# Mutating a nanobody against a Pseudomonas antitoxin-like protein

The target was a Pseudomonas protein containing an antitoxin Xre/MbcA/ParS-like toxin-binding domain, and the binder was a nanobody.

Target sequence: MPTAKVPRLTGLKKVAGKPVDLLVNGQNIGDDALLIIRLTEEGFELRDVVNMLSTSEMYLREDMVRRITGKSVRTVRRLMKEGKPVRLDPQQSVVAYQYALVLEMATRAFAGQSRAEAWMQKPSPYLSGHVPLEFIRHPLGFQMVEQYLWQIMSGVYP

Starting nanobody: QVQLQESGGGLVQPGGSLRLSCAASGGTIGGSPMSWVRQAPGEGREWVSSISGIGGITFYADSVKGRFTIARDNVKNTLYLLMDSLKSDDTAVYYCAKGSYSVSEGYGIHWGQGTQVTVSS

In silico complex, binder last:
Amino acid sequence: MPTAKVPRLTGLKKVAGKPVDLLVNGQNIGDDALLIIRLTEEGFELRDVVNMLSTSEMYLREDMVRRITGKSVRTVRRLMKEGKPVRLDPQQSVVAYQYALVLEMATRAFAGQSRAEAWMQKPSPYLSGHVPLEFIRHPLGFQMVEQYLWQIMSGVYP
Amino acid sequence: QVQLQESGGGLVQPGGSLRLSCAASGGTIGGSPMSWVRQAPGEGREWVSSISGIGGITFYADSVKGRFTIARDNVKNTLYLLMDSLKSDDTAVYYCAKGSYSVSEGYGIHWGQGTQVTVSS
């Protein structure tokens, strides 16, 4: 089946930092689930979300920008140029957090971001053939991915 | 910095029961995934059970399903492993592990020191 070129969010300077750090603008969230809940209810600022997206080329594809932000690449570019504060709603903020966290977990589990990205983009037999990158948006999909990565990190190949 | 201390191991007969505890200090265990992992003499590590960070969803290795129960008590800041119907194959050092995130180090793993479980006829 022919594949059309997919627009991408381009022209971004790469910002130094880990995905979750960038998303929470350097706040020390630790293991505090209540703080994460408060931040997602307030909503992440679009600028911080875009900084997080820039940590991986996977997240800059049109389909991924829409999935994570709820906005088209065109809309994100326009809002960033306008410079006004824009916050994601709580539901999209949870999704952004899930993608940021999974990228960090997978990077740890596979000992490198290139390996993590490769795993995230391919059908996984441990997820019944689902592609992790597409699956993480759904709360149950996120939990399955989290469990798998945690099993790898805690010392046993699943 | 979170520190984990396992306890409750010991010598038991086959068919016996034990409860392992993993007490956390220097941070809370709520919101983080946690696991029990065991290592028998001369063998690699074997995942035993996990509990998810959010929702408290539990997972078990096939070798322990129906016999072991993982539980988390956020008030006591302690993870448990309830072990029933113990077999000689369960003999191992049992470690607890906790996922954590920090701005300085990113996503990390904290390990306990382990507690010995010996199932001997």

The site combined hydrophobic helical residues of the target (L101, M105, W150, M153) with acidic ones (D21, D31, E104, E146) and the polar Q143 and Q147. Residues are numbered sequentially along each chain, not by an antibody scheme, and belong to the nanobody unless assigned to the target. All structures and binding changes here were computed rather than measured.

## Round 1: E to D at position 105

In CDR3, E105 only grazed target K18. Shortening it to aspartate was predicted to be deleterious, so the starting design remained the current lead. D105 had no stable partner, and the nanobody shifted, separating S35 and A97 from target W150. Those indirect losses may explain the result.

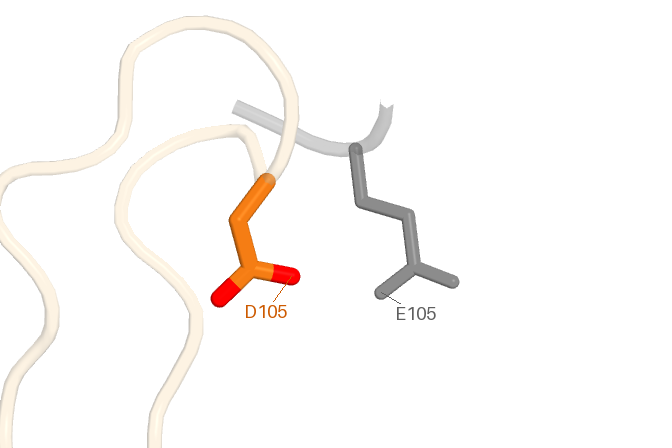
E to D at position 105, with the old binder overlaid on the new pose, the old side chain gray and the new orange; target residues, otherwise blue, are too distant to appear. Here and below, any dashes link polar atoms that lie close in one sampled model; the text counts only contacts that most of the models share.

## Round 2: S to Y at position 32, I to V at 54, Y to R at 101

S32 in CDR1 hydrogen-bonded to target D31, and I54 in CDR2 brushed target Q143. Y101 in CDR3 lay against target V20, I29 and E104, with hydrogen bonds to D21, D31 and E104.

Computed binding went down, and the mutations were dropped. Y32 and V54 added contacts, but the pose shifted and R101 turned to target L101 and E146, forming a salt bridge with the latter. This apparently did not repay the tyrosine's lost interactions.

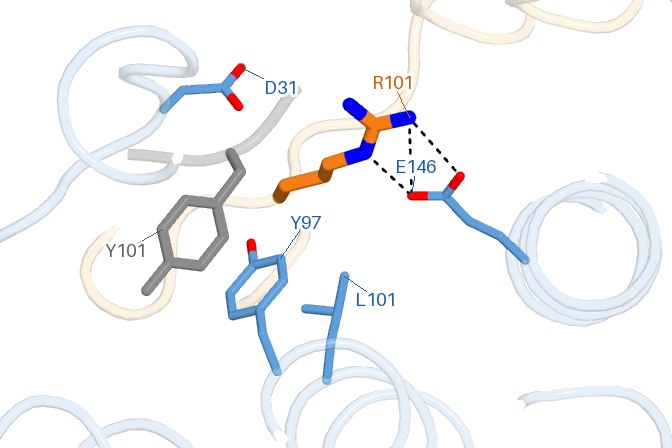
Y to R at position 101, with the old binder overlaid on the new pose, beside target D31, Y97, L101 and E146.

## Round 3: G to Y at position 30, E to Y at 105

G30 in CDR1 had no lasting contact, and E105 skimmed target K18. The two tyrosines were predicted to be neutral and were not kept. Y30 rested on target A33, while Y105 still scarcely reached K18, suggesting that both positions were peripheral.

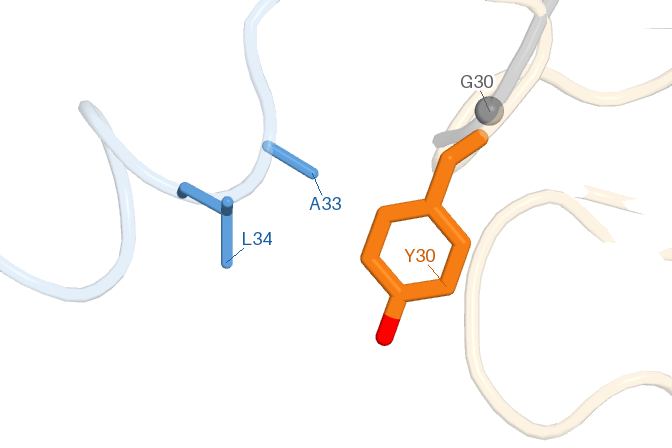
G to Y at position 30, near target A33 and L34.

## Round 4: S to R at position 102

S102 in CDR3 had no consistent partner. Arginine was expected to enhance affinity, and this variant became the current lead. R102 made no stable contact either, although the S104 backbone now bonded to target D21 and Y107 met target W150. A positive charge may suit this acidic site, but no direct contact explained the gain.

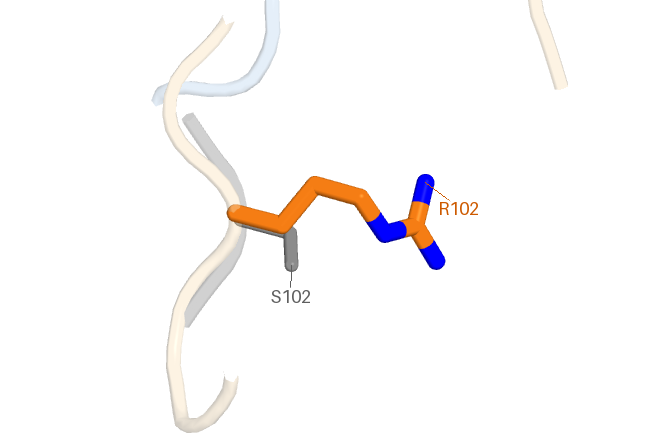
S to R at position 102, with no target residue near enough to draw.

## Round 5: G to L at position 99

G99 in CDR3 lightly touched target W150. The predicted effect of leucine was negative, so glycine stayed. L99 nestled against target M105, W150 and M153, but the nanobody moved: P33 left target W150, and S35 lost hydrogen bonds to target W150 and S154. In this background, the added bulk seemingly displaced useful contacts.

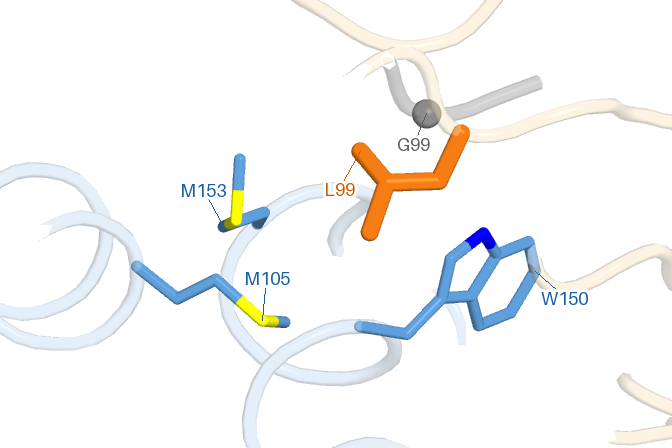
G to L at position 99, beside target M105, W150 and M153.

## Round 6: T to N at position 28, S to Y at 104

T28 in CDR1 bonded to the backbone of target D31, and the backbone of S104 in CDR3 bonded to target D21. The mutations were predicted to be tolerated without benefit, leaving the current lead unchanged. N28 lost its bond and V103 left target D21, but Y104 kept the backbone bond, which needs no particular side chain.

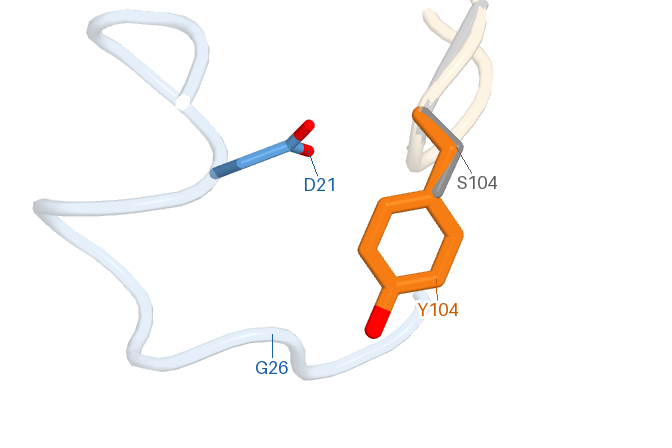
S to Y at position 104, near target D21 and G26.

## Round 7: P to R at position 33, G to L at 99, Y to F at 107

P33 in CDR1 rested on target W150, which G99 grazed. Y107 in CDR3 covered target L101, E104, M105, W150 and M153, its backbone bonding to target R108. The combination was predicted to be beneficial, and all three mutations joined the current lead.

R33 formed a salt bridge with target E146 and hydrogen bonds with Q143 and Q147, while still contacting W150. L99 fitted against target M105, E146 and W150, and F107 retained most of the tyrosine's contacts. Arginine's long, charged side chain may have made room for leucine to contribute by anchoring the pose, but no mutation can be credited individually.

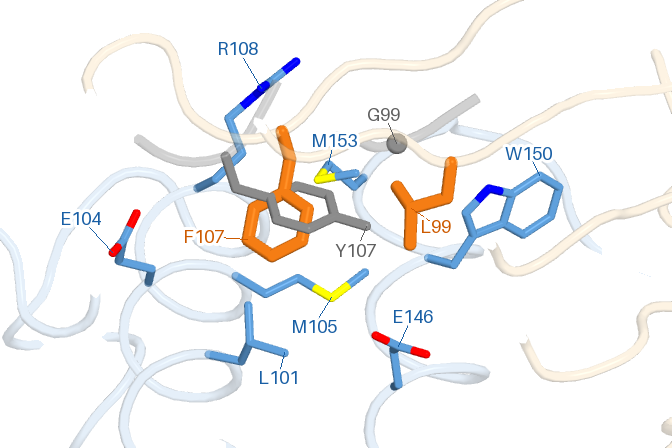
Y to F at position 107 and G to L at 99, among target L101, E104, M105, R108, E146, W150 and M153.

## Round 8: G to Y at position 31, R to Q at 33, I to T at 54

G31 in CDR1 brushed target A33, I54 brushed target Q143, and R33 engaged target Q143, E146, Q147 and W150. Computed binding fell sharply, and the variant was discarded. Y31 leaned on target A33 and T54 lost contact, while Q33 kept only a hydrogen bond to target Q147. Shorter and uncharged, glutamine probably could not sustain arginine's network.

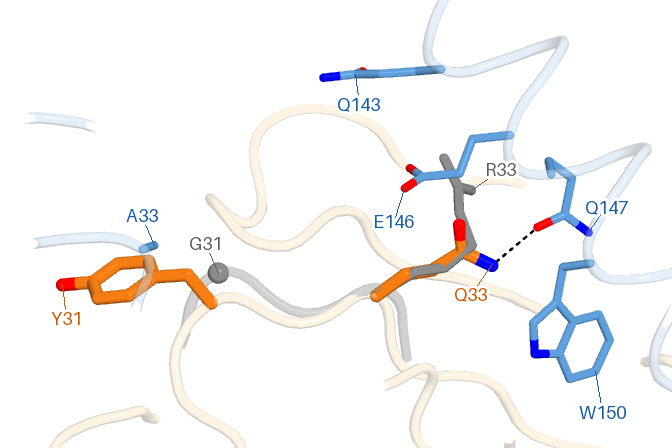
R to Q at position 33 and G to Y at 31, with target A33, Q143, E146, Q147 and W150.

## Round 9: G to D at position 30, Y to L at 101

G30 skimmed target D31 and A33, while Y101 contacted target V20, I29, D31 and E104. The pair was expected to reduce affinity and was not retained. D30 sat near the like-charged target D32, and the leucine traded tyrosine's contacts for target L101 and M105. Repulsion and lost hydrogen bonds were both plausible causes.

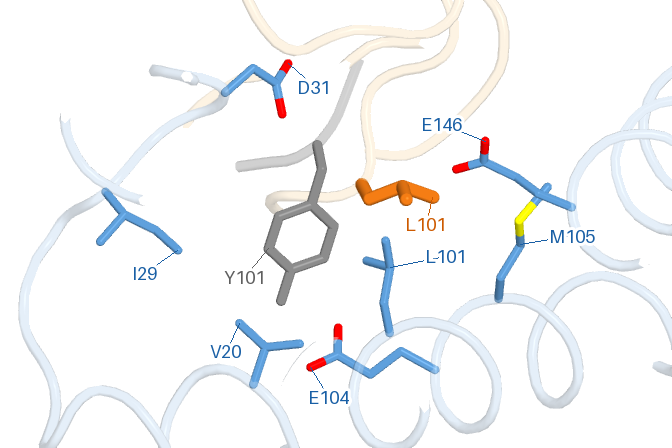
Y to L at position 101, among target V20, I29, D31, L101, E104 and M105.

## Round 10: R to Y at position 33, L to A at 99, R to S at 102

R33 held its network around target E146, L99 touched target M105, E146 and W150, and R102 had no fixed partner. Replacing them was predicted to be severely damaging, so all three stayed. Y33 preserved packing without the salt bridge or hydrogen bonds, and neither A99 nor S102 made lasting contact. Losing two positive charges and leucine's bulk probably compounded the cost.

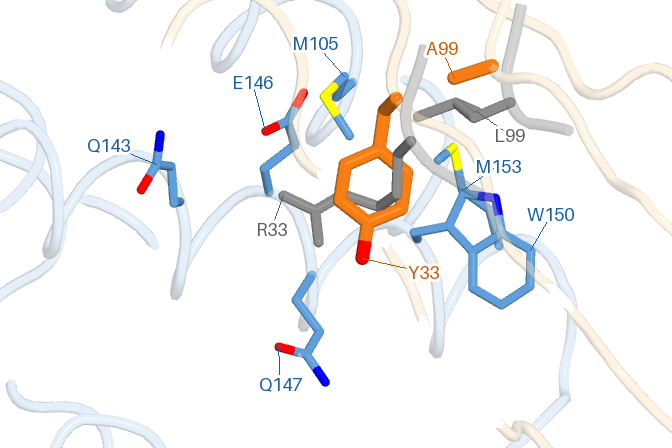
R to Y at position 33 and L to A at 99, with target M105, Q143, E146, Q147 and W150.

## Round 11: R to Y at position 33, F to N at 107

R33 paired with target E146, and F107 covered target L101, E104, M105 and M153. The predicted effect was negative, and the current lead stood. Y33 again offered only packing, while N107 made hydrogen bonds with target R108 and M153 but gave up the ring's packing. Each replacement seemed less suited to its local chemistry.

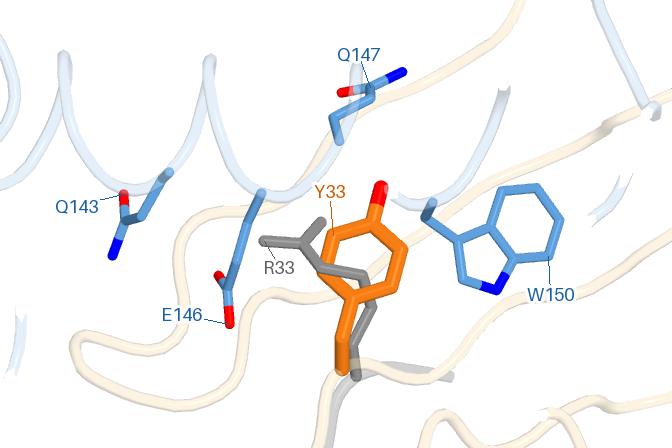
R to Y at position 33, beside target Q143, E146, Q147 and W150.

## Round 12: R to T at position 33, F to Y at 59, L to H at 99

R33 and L99 both contacted target E146 and W150, and F59 in CDR2 lay along target Q143, M144 and Q147. The mutations were predicted to be strongly deleterious and were dropped. The complex could not be modelled reliably, so contacts offered no explanation.

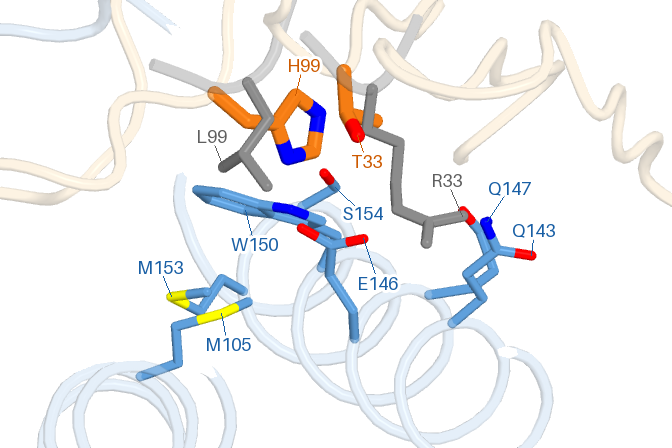
R to T at position 33 and L to H at 99, with target M105, Q143, E146, Q147 and W150.

## Round 13: G to I at position 53, I to L at 54, F to L at 107

In CDR2, G53 had no regular partner and I54 grazed target Q143; F107 occupied the patch around target M105. Computed binding dropped steeply, and nothing was carried forward. Neither I53 nor L54 engaged the target, L107 no longer reached target M153, and R33 lost its hydrogen bonds to target Q143 and Q147. Bulk at position 53 may have disturbed that network.

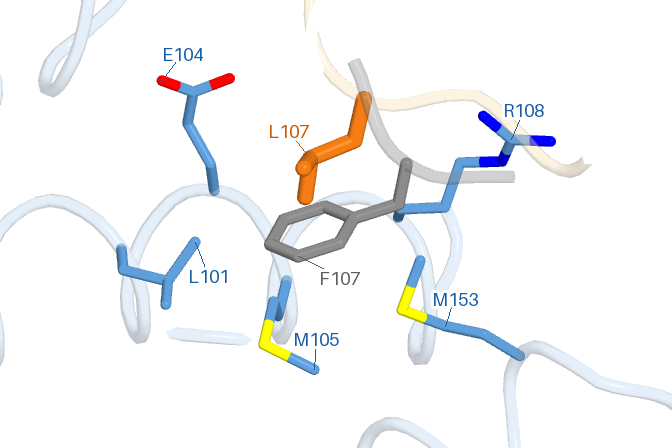
F to L at position 107, among target L101, E104, M105, R108 and M153.

## Round 14: R to Y at position 33, I to Y at 54, L to A at 99

R33 and L99 shared target E146 and W150, while I54 just reached target Q143. The variant was expected to reduce affinity greatly and was set aside. Y33 bonded to target Q147, and Y54 contacted target Y97 and Q143, but A99 made only glancing contacts. The additions apparently could not replace the salt bridge and leucine's packing.

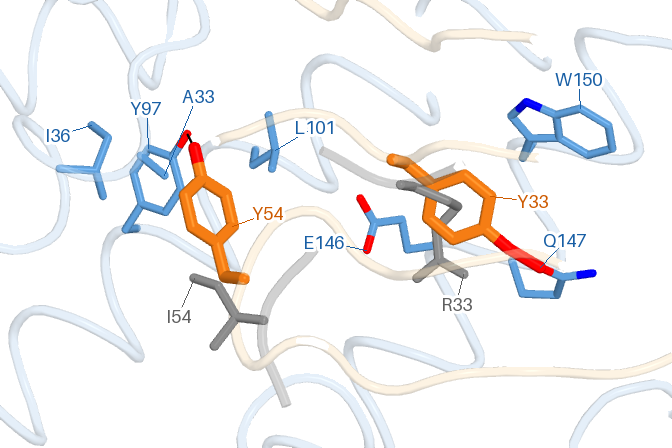
R to Y at position 33 and I to Y at 54, with target A33, Y97, E146, Q147 and W150.

## Round 15: S to N at position 50, V to I at 103

S50 in CDR2 hydrogen-bonded to target Q147, and V103 in CDR3 touched target D21. The pair was predicted to be damaging and was not kept. I103 additionally reached target Q27, but N50 lost serine's bond, and R33 lost its bonds to target Q143 and Q147. The larger asparagine may have crowded this polar cluster.

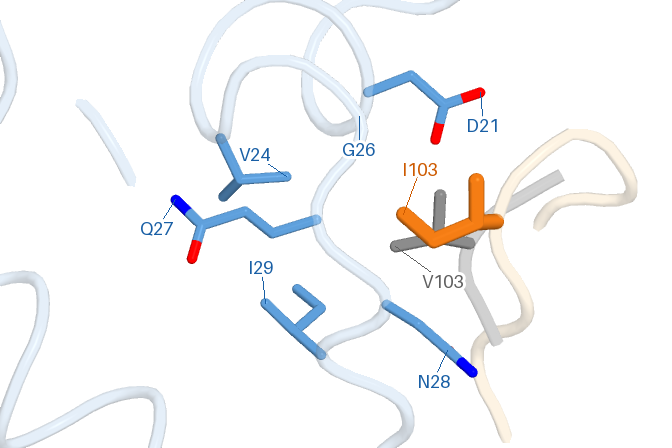
V to I at position 103, near target D21, G26 and Q27.

## Round 16: V to R at position 103, F to M at 107

V103 rested against target D21, and F107 against target L101, E104, M105 and M153. Computed binding went down, leaving the current lead in place. R103 gained a salt bridge to target D21 and a hydrogen bond to the target G26 backbone. However, M107 did not pack against target E104, and Y101 lost its bond to that residue, which perhaps outweighed the gains.

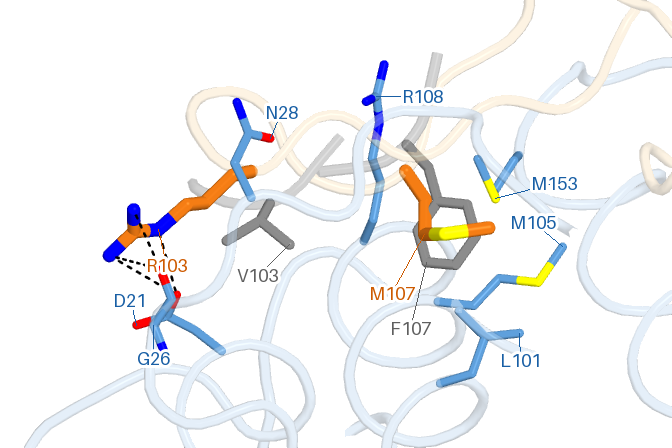
F to M at position 107 and V to R at 103, with target D21, G26, L101, M105, R108 and M153.

## Round 17: G to I at position 30, V to R at 103

G30 skimmed target D31 and A33, and V103 touched target D21. The mutations were predicted to be advantageous, and both entered the current lead. I30 remained marginal, whereas R103 again engaged target D21 and G26, this time with F107 intact, and framework W111 reached target W150. The salt bridge was a likely contributor, though neither mutation was tested alone.

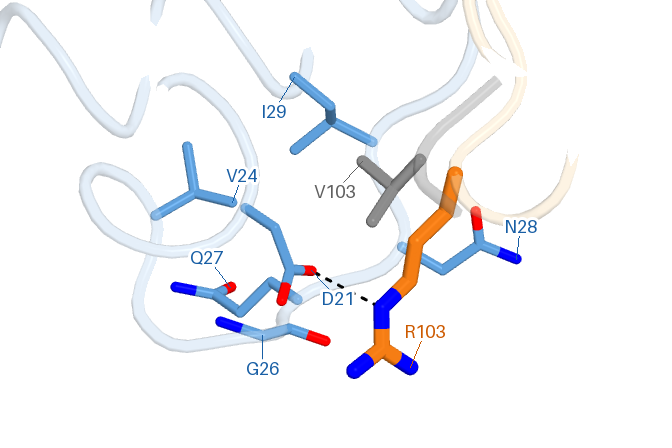
V to R at position 103, near target D21, G26 and Q27.

## The resulting design and what the target favors

The best design came from round 17, with predicted binding far above that of the start. It carried I30, R33, L99, R102, R103 and F107.

Final nanobody: QVQLQESGGGLVQPGGSLRLSCAASGGTIIGSRMSWVRQAPGEGREWVSSISGIGGITFYADSVKGRFTIARDNVKNTLYLLMDSLKSDDTAVYYCAKLSYRRSEGFGIHWGQGTQVTVSS

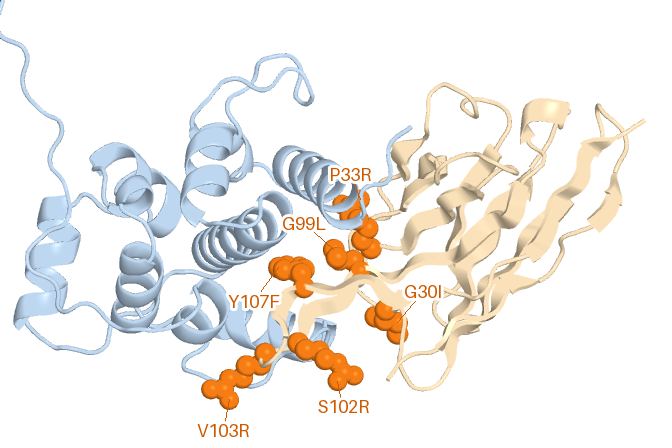
The final complex, with the target pale blue, the nanobody pale orange and the mutated side chains as orange spheres.

The predictions favored positive side chains facing the target's acids: R33 at target E146, K98 at target D31 and R103 at target D21. R102 also improved computed binding, without a direct partner. They favored aromatic rings in CDR3, with Y101 bonding to target E104 and F107 covering target L101, M105 and M153. Leucine at 99, against target M105 and W150, was favored in the company of R33 and F107 but not alone. In the model, F59, I109 and framework residues, notably W47, completed the interface along target Q143 to P158.

The predictions argued against replacing R33 or Y101, removing the ring at 107, placing an acid at 30, or enlarging positions 50 and 53, although these lessons all came from combined mutations. Even a conservative shortening at 105 was disfavored. New contacts often failed to raise computed binding when they came at the expense of established ones.